The target is a DUF2007 domain-containing protein from a Deltaproteobacteria bacterium.

Target sequence: MAVIRLPEIEEIFTVLERLGVSREAVVIPLTKHDPGTARVLADERVEIVAPESATVAAWLPTLETLLRELLAGRAED

Starting nanobody, numbered sequentially along the chain: EVQLVESGGGLVQAGDSLRLSCTASGRTLSAALVAWFRQAPGKEREFVSVIIFENGSADYADSVRGRFSISADSAKNTVYLQMNSLKPEDTAVYYCAVTDYIRYYGGYSSGSYDHWGQGTQVTVSS

All structures and outcomes here are computed predictions, untested by experiment.

The first mutant, Y104F in the binder's CDR3, comes out level with the starting design in the prediction. Tyrosine and phenylalanine both rest against target E24, so the hydroxyl appears dispensable for that contact. The starting design remains the incumbent, the best so far and the base for the next change.

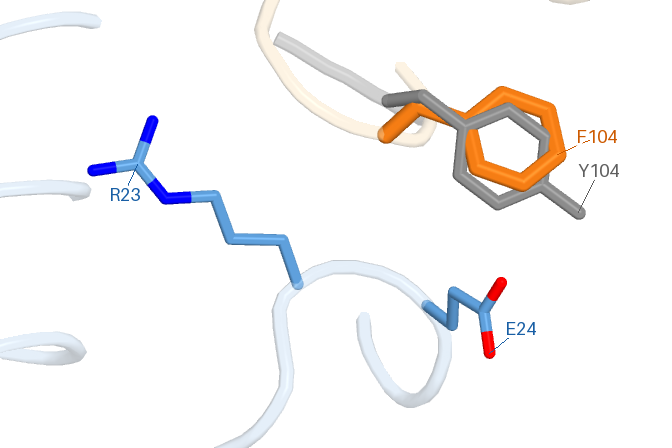
Y104F beside target R23 and E24, with the old side chain in gray, the new one in orange and target residues in blue. In every panel, a dashed line is a polar contact in that particular model; the text goes by what most predictions agree on, which may be fewer bonds.

Combining I52P in CDR2 with Y101G in CDR3 puts the mutant far behind. In the incumbent, I52 lies against target I4, R5 and L6, while Y101 covers target V27 and P29. The mutant cannot be placed reliably on the target. Proline restricts the backbone and glycine removes an aromatic surface, so either change, or both, could be responsible.

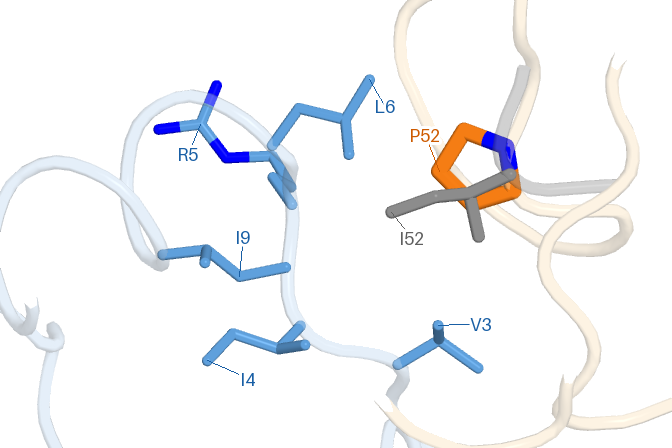
I52P with target V3, I4, R5, L6 and I9.

A58L, in CDR2, comes out ahead in the prediction and becomes the incumbent. Both alanine and leucine only graze target L6, and binder I102 loses its contact with target F13. The contacts do not explain the gain.

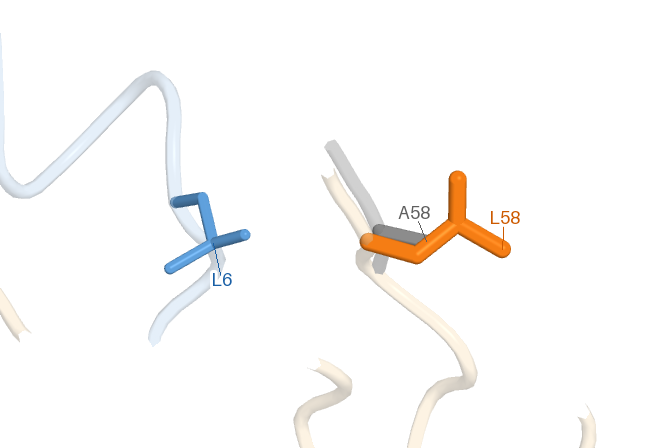
A58L near target L6.

Changing that position again, with L58Q, makes no real difference, so leucine stays. Glutamine is just as peripheral to target L6. Elsewhere, binder I102 regains target F13, and binder D100 loses a backbone hydrogen bond to target L30. Since a polar side chain does about as well, hydrophobicity is unlikely to be the reason leucine beats alanine.

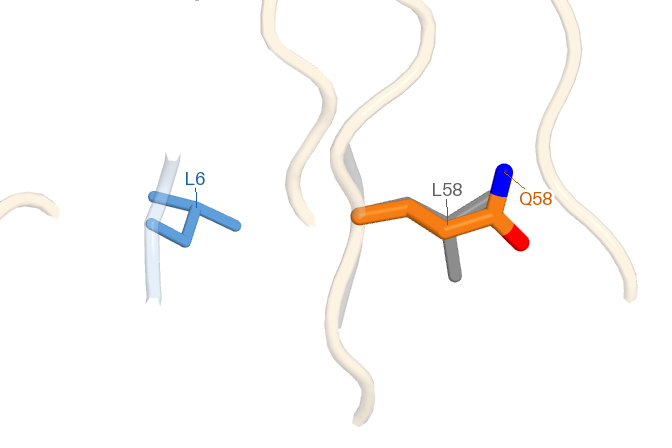
L58Q near target L6.

The CDR3 mutant R103N falls behind the incumbent. Arginine sits close to target R45, a potentially repulsive pairing, but also leans on target V27. Asparagine removes the like charge yet only brushes target F13 and V26. Binder Y101 also loses target P29, while binder Y104 picks up target R23. The packing of the long arginine side chain may be worth more than the repulsion costs.

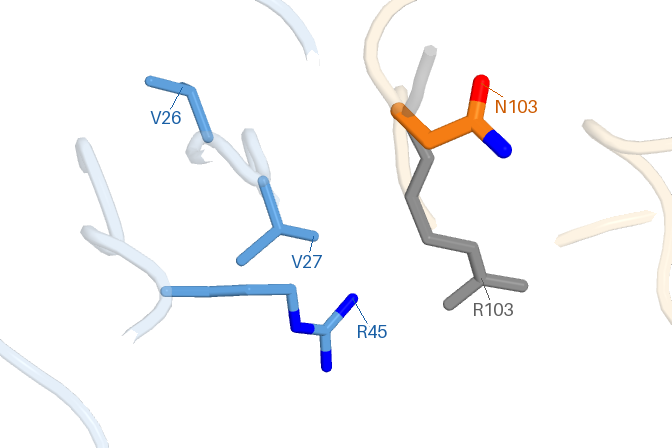
R103N with target V26, V27 and R45.

With S57R in CDR2, the design comes out far behind in the prediction. Serine fits against target R5 and hydrogen-bonds to the backbone of target L6, whereas the mutant has no dependable docked arrangement. Arginine is probably too long to reproduce that close polar contact, and it would bring a positive charge next to target R5.

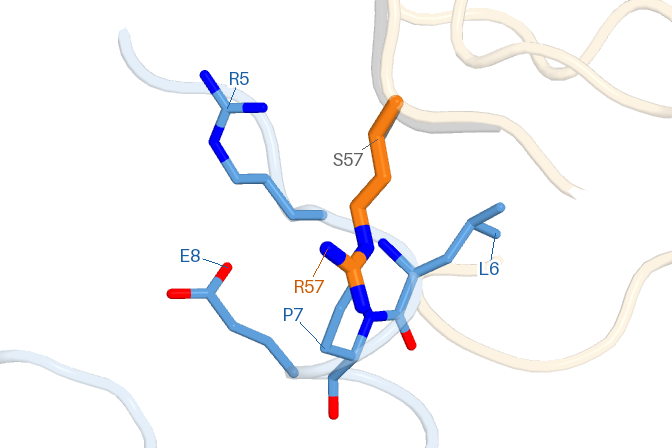
S57R laid onto the earlier design's pose, with target R5, L6, P7 and E8.

Pairing S57R with Y105V also lands far behind. The incumbent's Y105 hydrogen-bonds to target E24, which a valine side chain cannot do, and the serine is again missing. The modelled complex is too uncertain to read new contacts from. Because S57R alone causes a large drop, this says little about valine at 105.

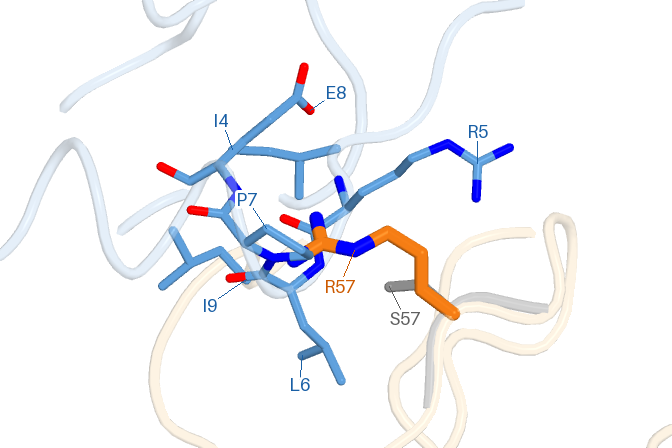
S57R from the double mutant, laid onto the earlier design's pose beside target residues I4 through I9.

N55P together with Y101A comes out behind. In CDR2, N55 hydrogen-bonds to the backbone of target V3 and I4, and meets target R5 through packing and a bond from its own backbone. Proline, which has no hydrogen-bond donor, merely skims R5. Alanine at 101 trades the ring's packing on target V27 and P29 for glancing contact along V27 to L30, and binder E54 loses target V3. Both patches are disturbed, so the loss cannot be assigned to either change.

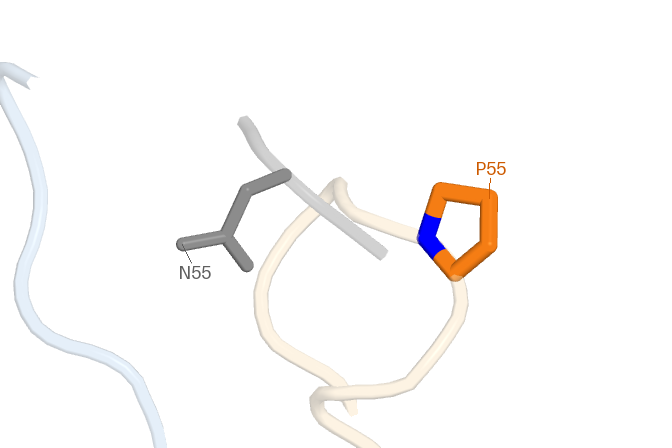
N55P with the old binder laid onto the new pose, where no target residue is near enough to be drawn.

E54D, in CDR2, ties with the incumbent and is not kept. The shorter aspartate retains the negative charge and still reaches target V3, while binder I102 recovers its contact with target F13. The exact length of this acidic side chain seems unimportant.

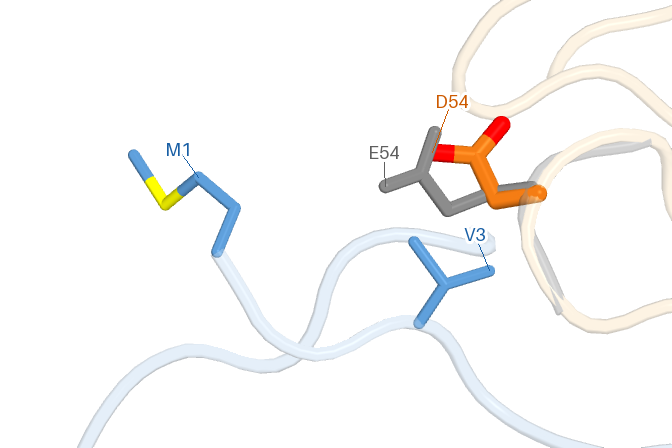
E54D beside target M1 and V3.

The prediction is essentially unchanged for Y101F, and tyrosine stays. Phenylalanine holds on to target V27 but gives up P29, and binder I102 again touches target F13. An aromatic ring against V27 appears sufficient here, with little owed to the hydroxyl.

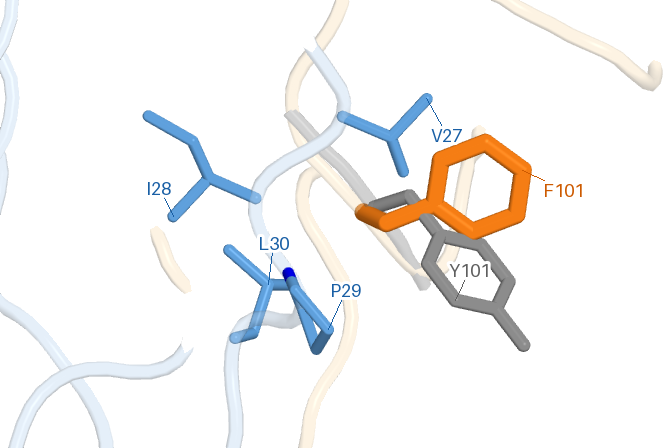
Y101F with target V27, I28, P29 and L30.

N55D comes out far behind in the prediction. Aspartate makes no lasting contact with the target, so the hydrogen bonds to target V3, I4 and R5 disappear. Binder E54 loses target V3, binder S57 shifts its packing from target R5 to L6, and binder I102 gains target F13. Asparagine and aspartate have nearly the same shape, but only the amide can donate a hydrogen bond to a backbone carbonyl. Replacing that donor with a negative charge is the likely cause.

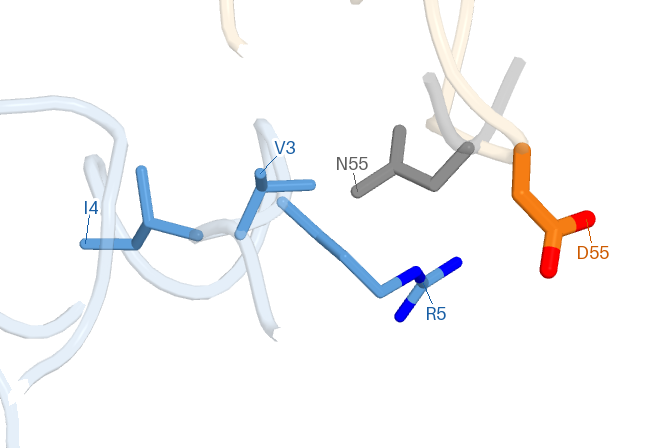
N55D beside target V3, I4 and R5.

Removing the serine side chain with S57G leaves the mutant far behind. Glycine has no hydroxyl to bond with the backbone of target L6 and makes only faint contact with that residue. Packing on target R5 goes too, and binder N55 loses its own packing and backbone bond to R5, although binder I102 regains target F13. With both a larger and a smaller replacement faring badly, serine seems to supply a well-placed hydroxyl that also steadies its neighbours.

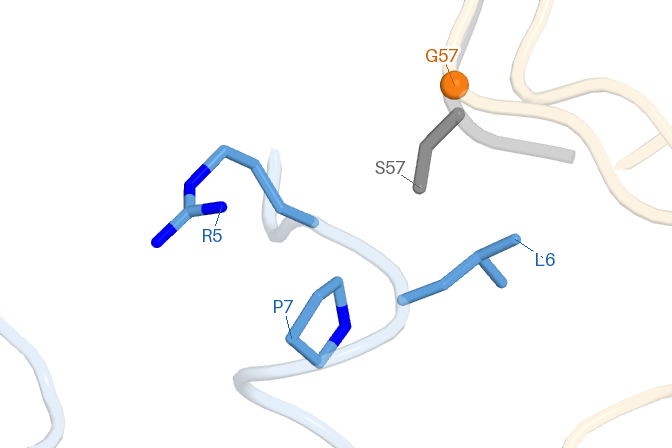
S57G with target R5, L6 and P7.

I102A, in CDR3, moves ahead in the prediction and joins A58L in the incumbent. Isoleucine contacts target I9, I28 and L30. Alanine packs only against I9, but preserves the backbone-to-backbone hydrogen bond with I28. Meanwhile CDR1 gains contacts, with binder A31 meeting target V3 and binder L33 meeting target L30. A smaller side chain may let the binder settle closer, and the main-chain bond does not require a bulky one.

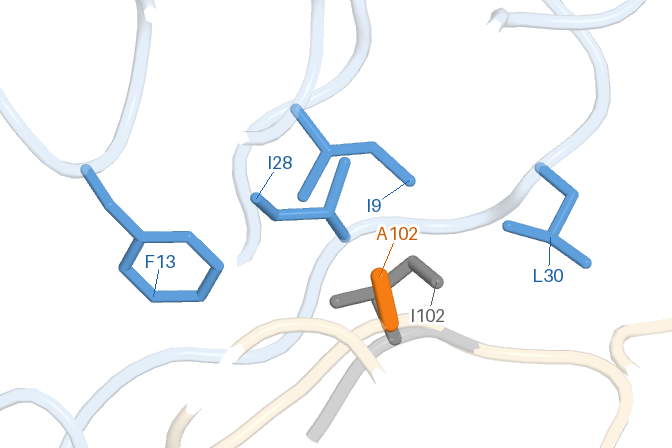
I102A among target I9, F13, I28 and L30.

Against this new incumbent, R103P comes out behind. Proline removes the positive charge near target R45, but loses the packing on V27 and hardly reaches target I9 and F13. Binder A102 gains packing on target I28, while binder L33 parts from target L30. As with asparagine, losing V27 plausibly outweighs any electrostatic relief, and proline may also distort the loop.

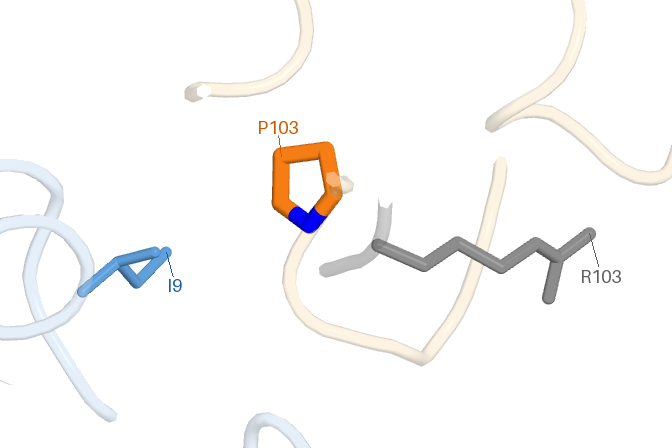
R103P near target I9, with the old binder laid onto the new pose.

A mutant carrying A31I and E54D finishes even with the incumbent, and neither change is kept. Isoleucine at 31 retains target V3 and extends to target L30, while aspartate at 54 stays against V3. Added hydrophobic contact brings no evident benefit in this pairing.

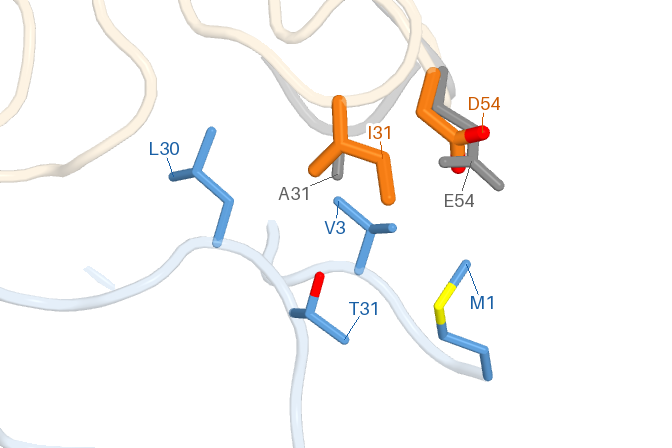
A31I and E54D with target M1, V3, L30 and T31.

L58F comes out neither ahead nor behind, leaving leucine in place. Even the large phenyl ring makes only marginal contact with target L6. Leucine, glutamine and phenylalanine behave much alike, as might be expected at the edge of an interface.

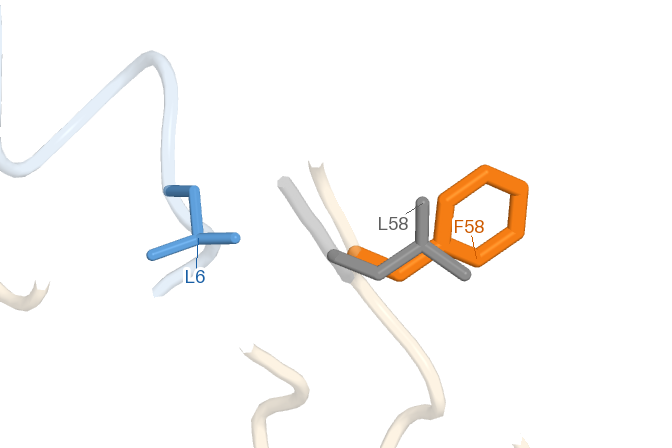
L58F near target L6.

Making L33I and L58I together sends the design far behind in the prediction. Position 33 still lies against target L30 and position 58 still grazes target L6, though binder A31 loses target V3. That is a small difference in contacts for so large a drop. Isoleucine branches nearer the backbone than leucine and may disturb the local conformation, but neither change is tested alone.

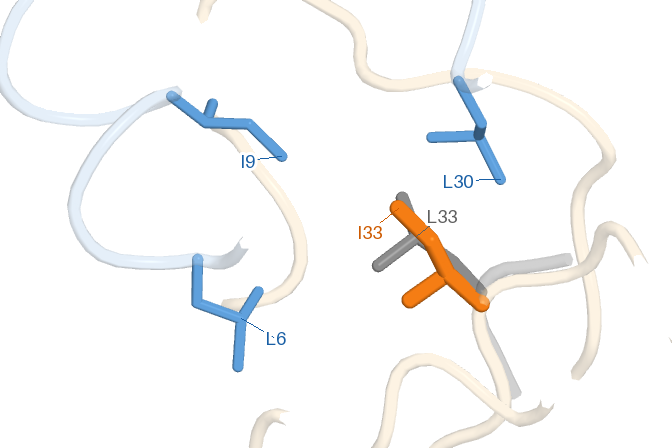
L33I with target L6, I9 and L30.

A32S in CDR1, combined with G111D in CDR3, comes out ahead, and both changes enter the incumbent. Serine, like alanine, only brushes target L30, and position 111 has no persistent target contact before or after. The contacts leave this gain unexplained. An effect on loop shape is possible, but neither change can be credited separately.

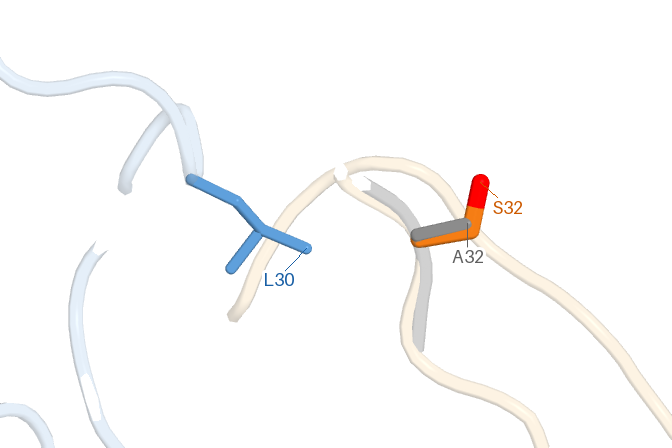
A32S near target L30.

The best design overall carries A32S, A58L, I102A and G111D. It comes out far ahead of the starting nanobody in the prediction, with a confidently modelled interface.

Final sequence: EVQLVESGGGLVQAGDSLRLSCTASGRTLSASLVAWFRQAPGKEREFVSVIIFENGSLDYADSVRGRFSISADSAKNTVYLQMNSLKPEDTAVYYCAVTDYARYYGGYSSDSYDHWGQGTQVTVSS

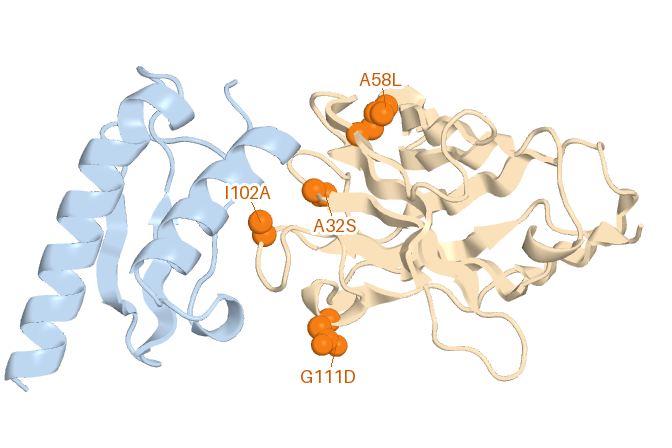
The final complex, with the target in pale blue, the binder in pale orange and the side chains changed from the start as orange spheres.

The predictions favor a binder that hydrogen-bonds to the target's backbone in two regions and packs around those bonds. Along target V3 to L6, CDR2 does best with the amide of N55 and the small hydroxyl side chain of S57. Binder V50 and I52 add nonpolar packing, and either glutamate or aspartate serves at 54.

Along target V27 to L30, the predictions favor an aromatic ring at binder position 101 and a small alanine at 102, which keeps the backbone bond to target I28. Arginine at 103 is preferred to asparagine or proline despite the nearby target R45. Binder A31 and L33 cover target V3 and L30, while binder Y104 and Y105 lie against target E24 and R23, with phenylalanine equally acceptable at 104. At the margins, position 58 accepts leucine, glutamine or phenylalanine, and S32 with D111 is favored as a pair.

The changes most strongly disfavored are aspartate at 55, arginine or glycine at 57, I52P with Y101G, and L33I with L58I; N55P with Y101A also loses ground. Predicted binding to this target seems to depend more on preserving precise hydrogen bonds and a close fit than on adding side-chain bulk.